# Side-chain replacements in a minibinder against a MaoC-like protein

The binder covered an exposed strand edge and the neighbouring helices and loops of a MaoC-like domain-containing protein from Actinomycetota. This 77-residue minibinder laid its first strand alongside the target's strand and rested its first helix on the adjoining surface.

Target sequence: MTAQVAYADVEPGTELPSRSFPVDRARLVRYAGASGDFNPIHWNERFAKDVGLPDVIAHGMFTMAEAARVVTDWTGDPGALVEYGVRFTKPVVVPDDEEGAVIEVAAKVAKKLDDEERTVQIDLTVTSAGTKVLGMSRAVVRLA

Starting binder: RHLIITIELGGGLYVRFKFDNADVSFVFDKLQRLFAPINFLRLSPEEKEARLRAAAKSLNASFRKTDDGIIIIEFRD

The two are predicted to dock like this:
């Protein structure tokens, strides 16, 4: 593991660099193909509205994976992430226009968990259009 | 190294996926396929559990429930 962040250098309240992840309808089509998740709520506006959604929505797993990048970019090592959990709360609604939607991710060190293992808890705040789209978003990372 | 992914599926149902020797970039593809069926998230908690048990069996992963009702699915590859 490359030492990007040292355990001794962080404290509760340390903020990670925030990230914004744009997503448009074309990105959802590419993700559906790459992932094999062809649920029509992610590409068929008529179907999404028929099942009670306001419009086409991003895949929950897409949102979860993009949000994790705030943590893995910070550590510089995806292997440093040892736990990651979310609750899916509200969908990321992706309109059929050039702007699409943006997933906004902020994160901070909530607490230091284990001095011997050098683990910390990171709390993430994940929103789109001012709405929290992942709840209880937490990561545990092992630092240098 | 082990990786644990936890998802709250609604209705108080929690599932933990445990992976040996995997990092986060590889496990999301595997998890995608579990949630790809239309209407999974709209199922009752009982139906979600039955679906996860069947999926674990088909993927040759272990399935258990804790005393607190948390579903544990473990991939040992």
């Amino acid at each position: 593991m490359t030492a990007q962040v040292a355990y001794a250098d962080v404290e509760p309240g340390t903020e990670l660099p925030s990230r914004s992840f744009p997503v448009d309808r074309a990105r959802l089509v590419r993700y559906a193909g790459a992932s094999g998740d062809f649920n029509p709520i992610h590409w068929n506006e008529r179907f999404a509205k028929d099942v009670g959604l306001p419009d086409v929505i991003a895949h929950g797993m897409f949102t979860m994976a993009e949000a994790a990048r705030v943590v893995t970019d910070w550590t510089g090592d995806p292997g440093a992430l040892v736990e990651y959990g979310v609750r899916f709360t509200k969908p990321v609604v992706v309109p059929d226009d050039e702007e699409g939607a943006v997933i906004e991710v902020a994160a901070k060190v909530a607490k230091k968990l284990d001095d011997e293992e050098r683990t910390v808890q990171i709390d993430l705040t994940v929103t789109s259009a001012g709405t929290k789209v992942l709840g209880m978003s937490r990561a545990v990372v092992r630092l240098a | 190294r082990h990786l644990i992914i936890t998802i709250e599926l609604g209705g108080g149902l929690y599932v933990r996926f445990k992976f040996d020797n995997a990092d986060v970039s590889f496990v999301f593809d595997k998890l995608q396929r579990l949630f790809a069926p239309i209407n999974f998230l709209r199922l009752s908690p009982e139906e979600k559990e039955a679906r996860l048990r069947a999926a674990a069996k088909s993927l040759n992963a272990s399935f258990r429930k804790t005393d607190d009702g948390i579903i544990i699915i473990e991939f040992r590859d």

All structures and binding outcomes here were computed, not measured. Each candidate carried paired replacements in the binder and was compared with the running best, initially the starting design.

## I to N at position 4, E to D at position 8

With these replacements introduced, the predicted verdict was no change, and neither was kept. Both positions held their backbone hydrogen bonds to the target strand, which need no particular side chain. Binder N4 stopped packing against target E83, while binder D8 formed a salt bridge with target R87.

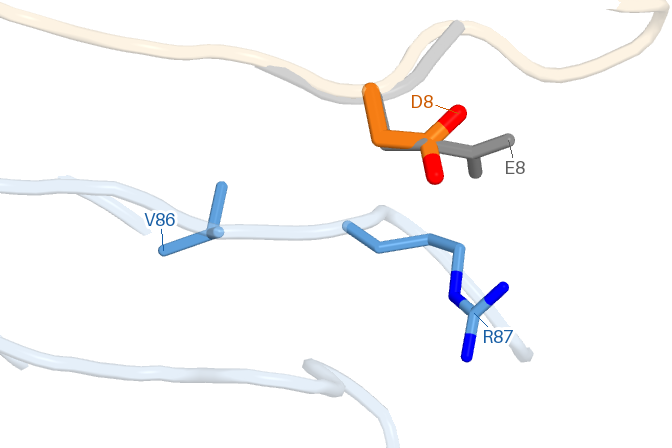
E to D at position 8 beside target V86 and R87, with the old side chain gray, the new one orange and target residues blue. The close-ups each come from a single predicted structure, whose polar contacts are dashed; the text goes by what most predictions agree on, which may be fewer bonds.

## V to I at position 24, P to I at position 37

This candidate was probably indistinguishable from the running best and was set aside. In the binder's helix, I24 leaned on target L81 just as valine had. Position 37 went from grazing target N39 to making no lasting contact.

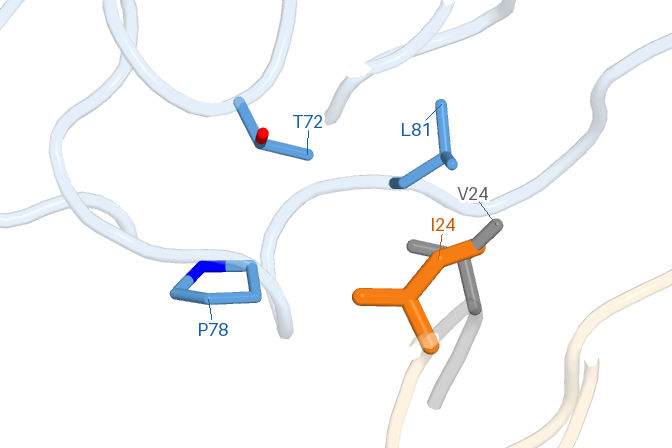
V to I at position 24, with target T72, P78 and L81.

## L to A at position 31, Q to G at position 32

With this pair included, the binder was predicted to fall far short of the running best. Binder L31 and Q32 had both rested on target M61, and Q32 had also hydrogen-bonded to target Y31. No reliable pose emerged, perhaps because trimming adjacent side chains removed too much of the helix's contact surface.

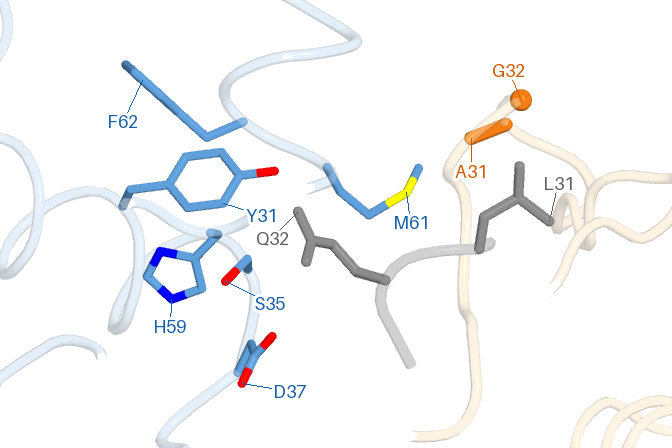
L to A at position 31 and Q to G at position 32, laid onto the earlier pose near target Y31, S35 and M61.

## F to W at position 28, Q to G at position 32

This candidate's predicted binding was on par with the running best, which stayed. Binder W28 covered the same hydrophobic patch as phenylalanine: target M61, M64, A65 and Y84. Glycine gave up the hydrogen bond to target Y31, so that bond appeared dispensable here, although tryptophan may have offset its loss.

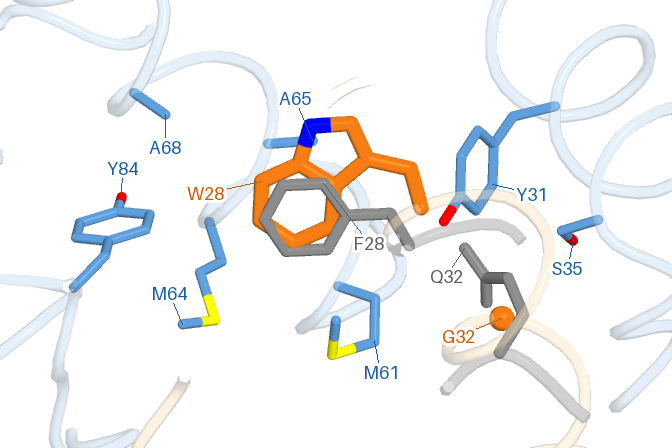
F to W at position 28 and Q to G at position 32, with target Y31, M61, M64 and Y84.

## D to N at position 23, A to Y at position 36

Predicted affinity came out flat, and the pair was dropped. Binder N23, in the loop before the helix, settled against target P78, which aspartate had only brushed. Binder Y36 extended alanine's contact with target D37 to F38 and N39, without evident benefit.

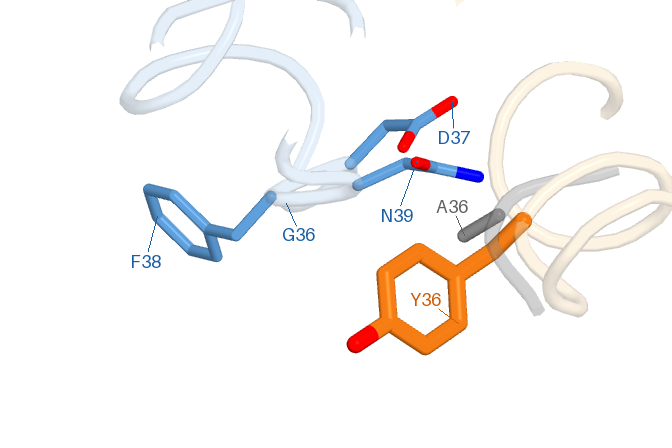
A to Y at position 36, with target D37, F38 and N39.

## G to M at position 10, F to G at position 35

These replacements were expected to improve binding, and both entered the running best. Binder M10, just past the strand, reached target F88 where glycine had made no steady contact. Binder E8 gained a backbone hydrogen bond to that residue, and binder L9 packed against it.

In the helix, G35 largely gave up phenylalanine's contact with target M61, and binder F28 and L31 lost theirs, while binder N39 gained a hydrogen bond to target D37. Longer strand pairing or a resettled helix could explain the gain; neither replacement was tested alone.

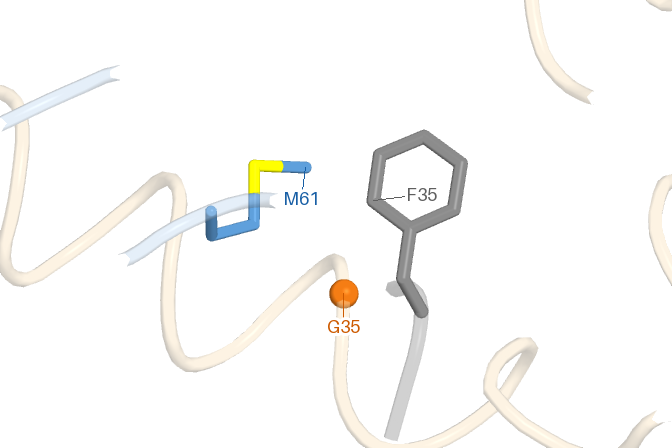
F to G at position 35, with target M61.

## F to W at position 28, Q to N at position 32

Once these replacements were introduced, the predicted verdict was improvement, and both were carried forward. Binder W28 reached target M61 while retaining M64, A65 and Y84, though not A68. The shorter amide of binder N32 kept the hydrogen bond to target Y31 and also touched M61, as binder L31 did again. Renewed burial of this methionine plausibly helped. Tryptophan had brought no gain alongside G32, so its value may have depended on its neighbours.

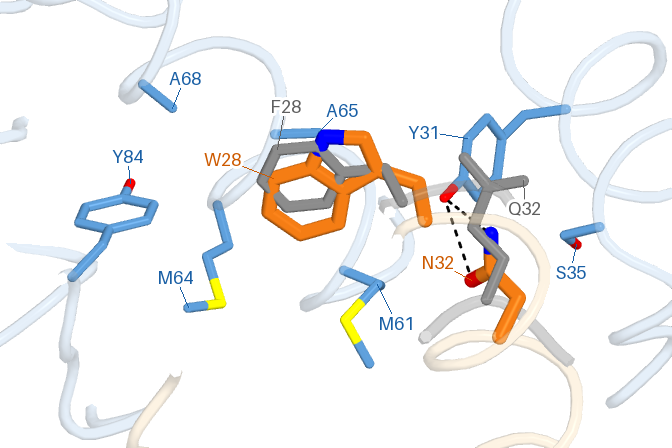
F to W at position 28 and Q to N at position 32, with target Y31, M61, M64 and Y84.

## I to V at position 5, K to R at position 30

This candidate was flagged as probably looser than the running best. Binder I5 had packed from the strand onto target Y84, which valine, one carbon smaller, scarcely reached. Neither side chain at position 30 engaged the target, making valine the likelier cause.

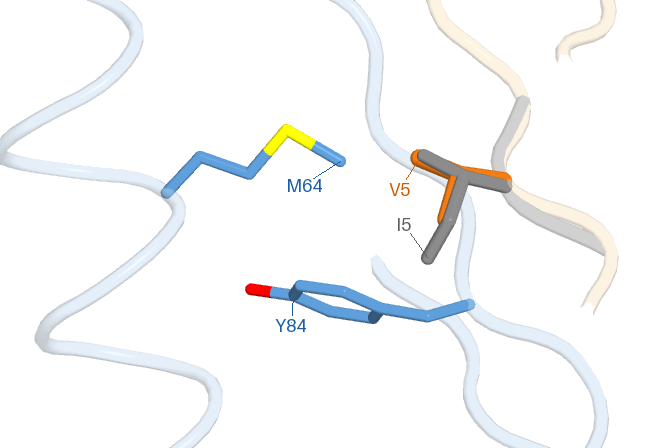
I to V at position 5, with target M64 and Y84.

## M to Y at position 10, N to R at position 39

Carrying this pair, the binder was predicted to underperform the running best. Binder Y10 only skimmed target T89, where methionine had packed. In the loop after the helix, binder R39 exchanged asparagine's hydrogen bonds to target D37 and H42 for a salt bridge with D37. A compact amide may have suited this polar site better than a long, charged side chain.

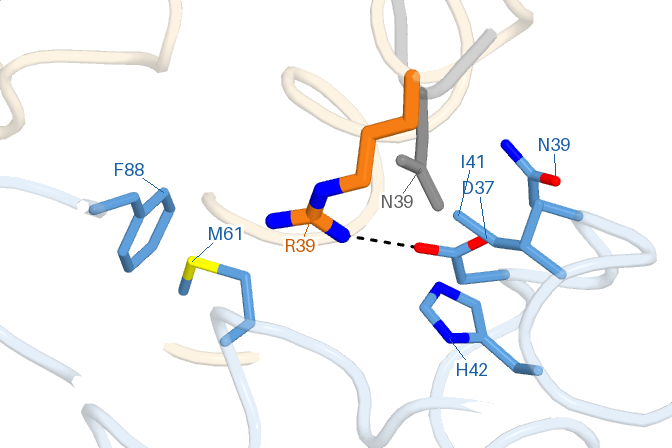
N to R at position 39, with target D37, N39 and H42.

## I to Y at position 5, E to F at position 8

Binding here was modelled as far weaker than that of the running best, with no dependable pose. Phenylalanine could not reproduce binder E8's salt bridge to target R87, and tyrosine may have been too bulky for the space beside target Y84. Either could have disturbed the strand pairing.

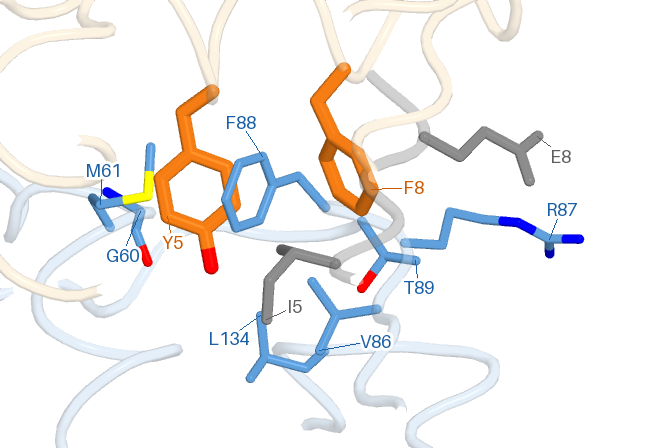
I to Y at position 5 and E to F at position 8, laid onto the earlier pose near target M61, V86, R87 and F88.

## I to V at position 5, D to T at position 23

Predicted affinity went down. Binder V5 again fell short of target Y84, and binder T23 lost the contact with target P78 that aspartate made in the running best. The same decline with a different partner strengthened the case against valine.

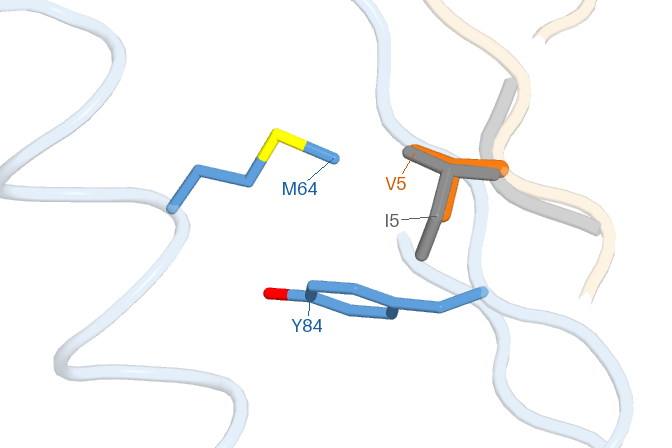
I to V at position 5, with target M64 and Y84.

## I to M at position 5, V to D at position 24

This pair was expected to weaken binding greatly. Binder M5 lost hold of target Y84, while binder D24 kept target P78 but left L81, a poor partner for a carboxylate. The pose shifted: binder I4 lost its backbone bond to target V82, and binder residues 11 to 13 bonded to target R87 and F88.

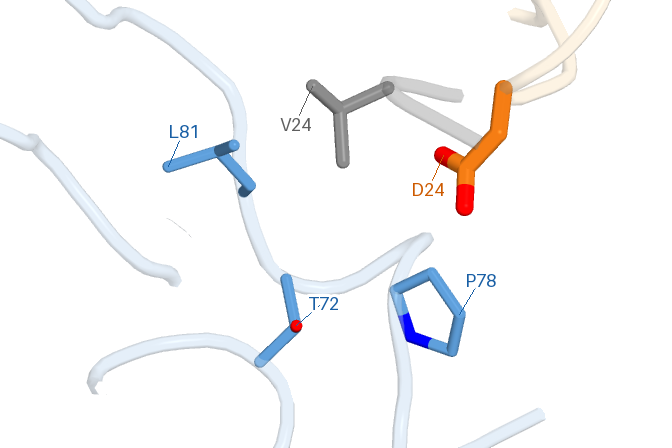
V to D at position 24, with target T72, P78 and L81.

## I to A at position 7, N to I at position 39

With these replacements, the predicted verdict was severe impairment, and no credible pose was found. Binder I7 had reached from the strand to target M61, M64 and F88, a space alanine would probably leave unfilled. Isoleucine at position 39 also lacked the amide that had bonded to target D37 and H42.

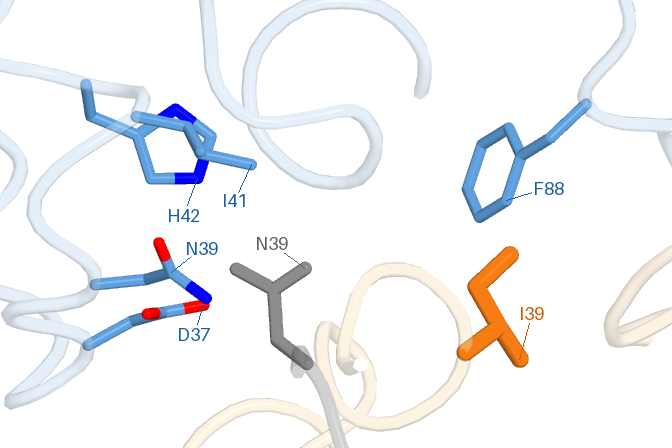
N to I at position 39, laid onto the earlier pose near target D37, N39 and H42.

## S to L at position 25, N to V at position 32

This candidate was flagged as probably much looser than the running best. Binder L25 lost serine's contact with target P78, and its neighbours D23 and V24 lost contacts too. Binder V32 kept target S35 but neither M61 nor the hydrogen bond to Y31. The helix seemed to loosen in both places.

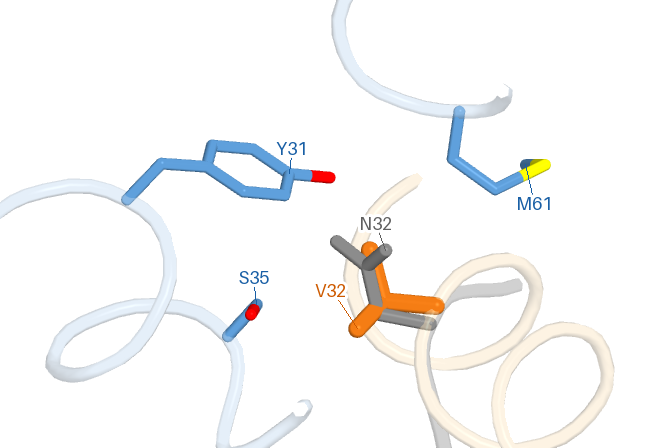
N to V at position 32, with target Y31, S35 and M61.

## I to L at position 7, D to N at position 23

With this pair included, the binder was predicted to trail the running best. Binder L7 still met target M61, M64 and F88, but binder N23 left target P78, and binder V24 left target L81. Asparagine had been tolerated earlier, hinting at leucine's different branching, though the contacts did not settle the cause.

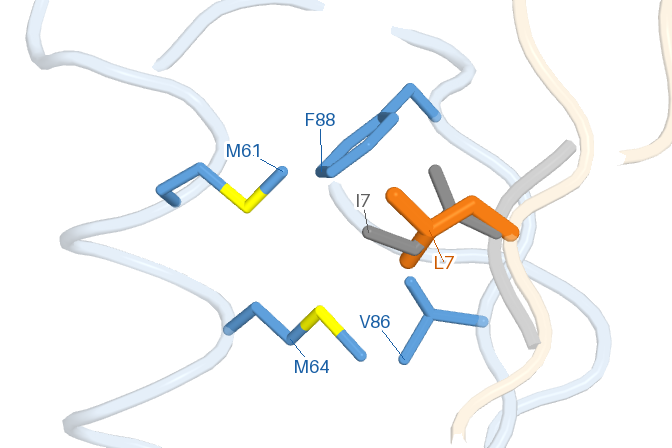
I to L at position 7, with target M61, M64 and F88.

## L to P at position 31, A to S at position 36

This candidate's predicted binding was far below that of the running best, and its pose was unresolved. Binder L31 had rested on target M61, and binder A36 on target D37. Proline lacks the backbone NH needed in mid-helix, making it a likelier culprit than serine.

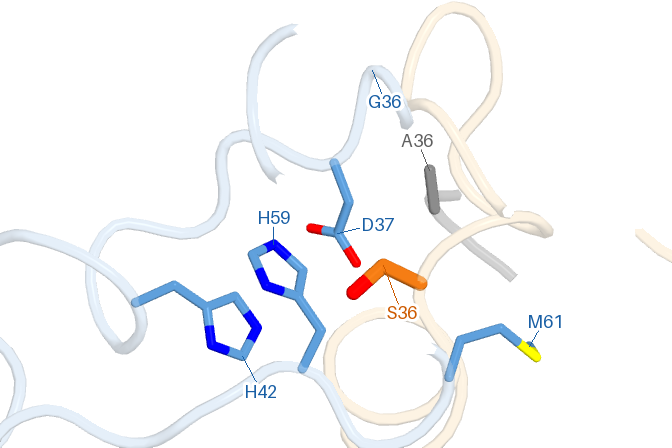
A to S at position 36, laid onto the earlier pose near target G36, D37 and H42.

## N to Q at position 32, L to Y at position 41

Affinity was predicted to drop. The restored binder Q32 touched target Y31 and S35, but without asparagine's hydrogen bond or M61 contact. Binder Y41 left target V51, which leucine had packed against, and merely grazed target I41. Both longer side chains seemed to fit less well in this setting.

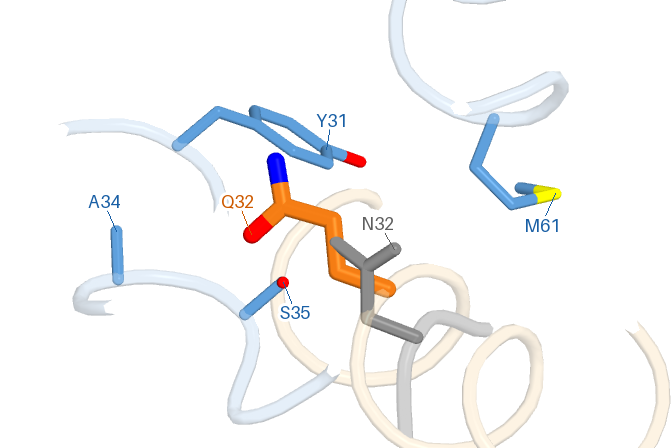
N to Q at position 32, with target Y31, S35 and M61.

## E to W at position 8, N to F at position 32

These replacements were expected to weaken binding sharply. Binder W8 lost glutamate's salt bridge and backbone bonds to the target strand. Binder F32 lay against target Y31, S35 and A65 but could not hydrogen-bond. The pose shifted, with binder L13 now pairing with target F88.

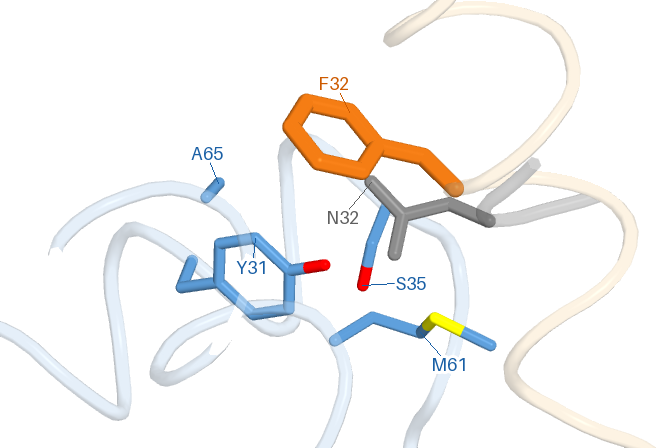
N to F at position 32, with target Y31, S35, M61 and A65.

## E to D at position 8, S to R at position 25

With this pair introduced, the predicted verdict was a large impairment. Binder D8 hardly reached target R87, binder R25 lost serine's contact with target P78, and the pose again shifted to pair binder L13 with target F88. Aspartate had been tolerated in the starting design, so arginine or the altered background may have been responsible.

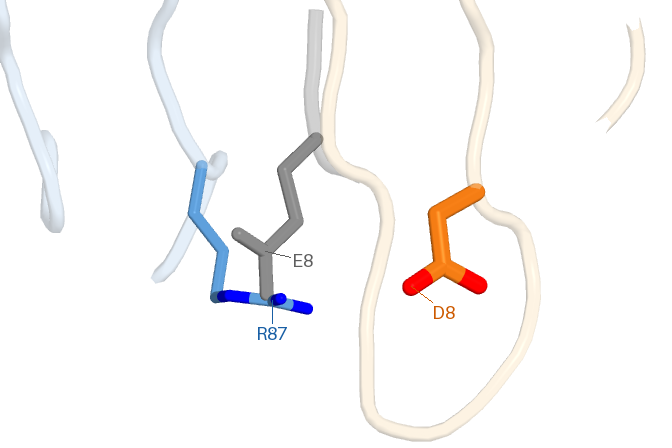
E to D at position 8 beside target R87, with the old binder laid onto the new pose.

## The overall best and what the target favors

The best design carried G to M at position 10, F to W at position 28, Q to N at position 32 and F to G at position 35. It was predicted to bind far better than the start, with a confidently modelled interface.

Final binder: RHLIITIELMGGLYVRFKFDNADVSFVWDKLNRLGAPINFLRLSPEEKEARLRAAAKSLNASFRKTDDGIIIIEFRD

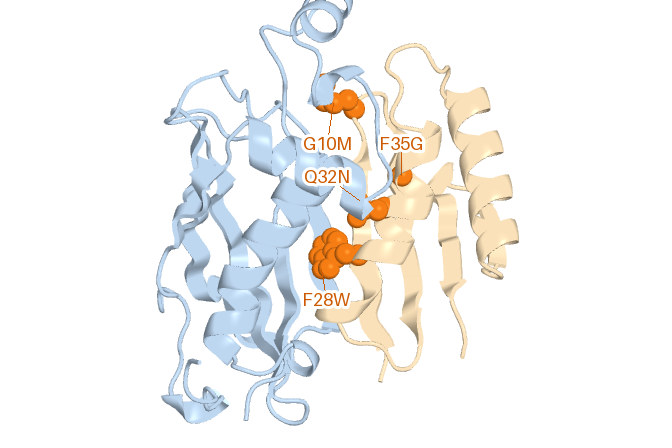
The final complex, with the target pale blue, the binder pale orange and side chains that differ from the start as orange spheres.

The predictions favored a binder strand paired through positions 4, 6 and 8 with target V82 to F88. They preferred isoleucine at 5 and 7, against target Y84 and the M61, M64 and F88 cluster, and glutamate at 8 facing target R87. Along the helix, they favored a hydrophobic residue at 24, a small one at 25, a large aromatic at 28 and leucine at 31. Methionine at 10 and glycine at 35 were favored together. Asparagine suited position 32, bonding to target Y31, and position 39, bonding to target D37 and H42, with leucine at 41 against target V51.

Since replacements came in pairs, the cautions remained inferences. The predictions argued against resizing the isoleucines at 5 and 7, aromatics at 8, charge at 24, bulk at 25, proline within the helix, and hydrophobic replacements for the asparagines at 32 and 39.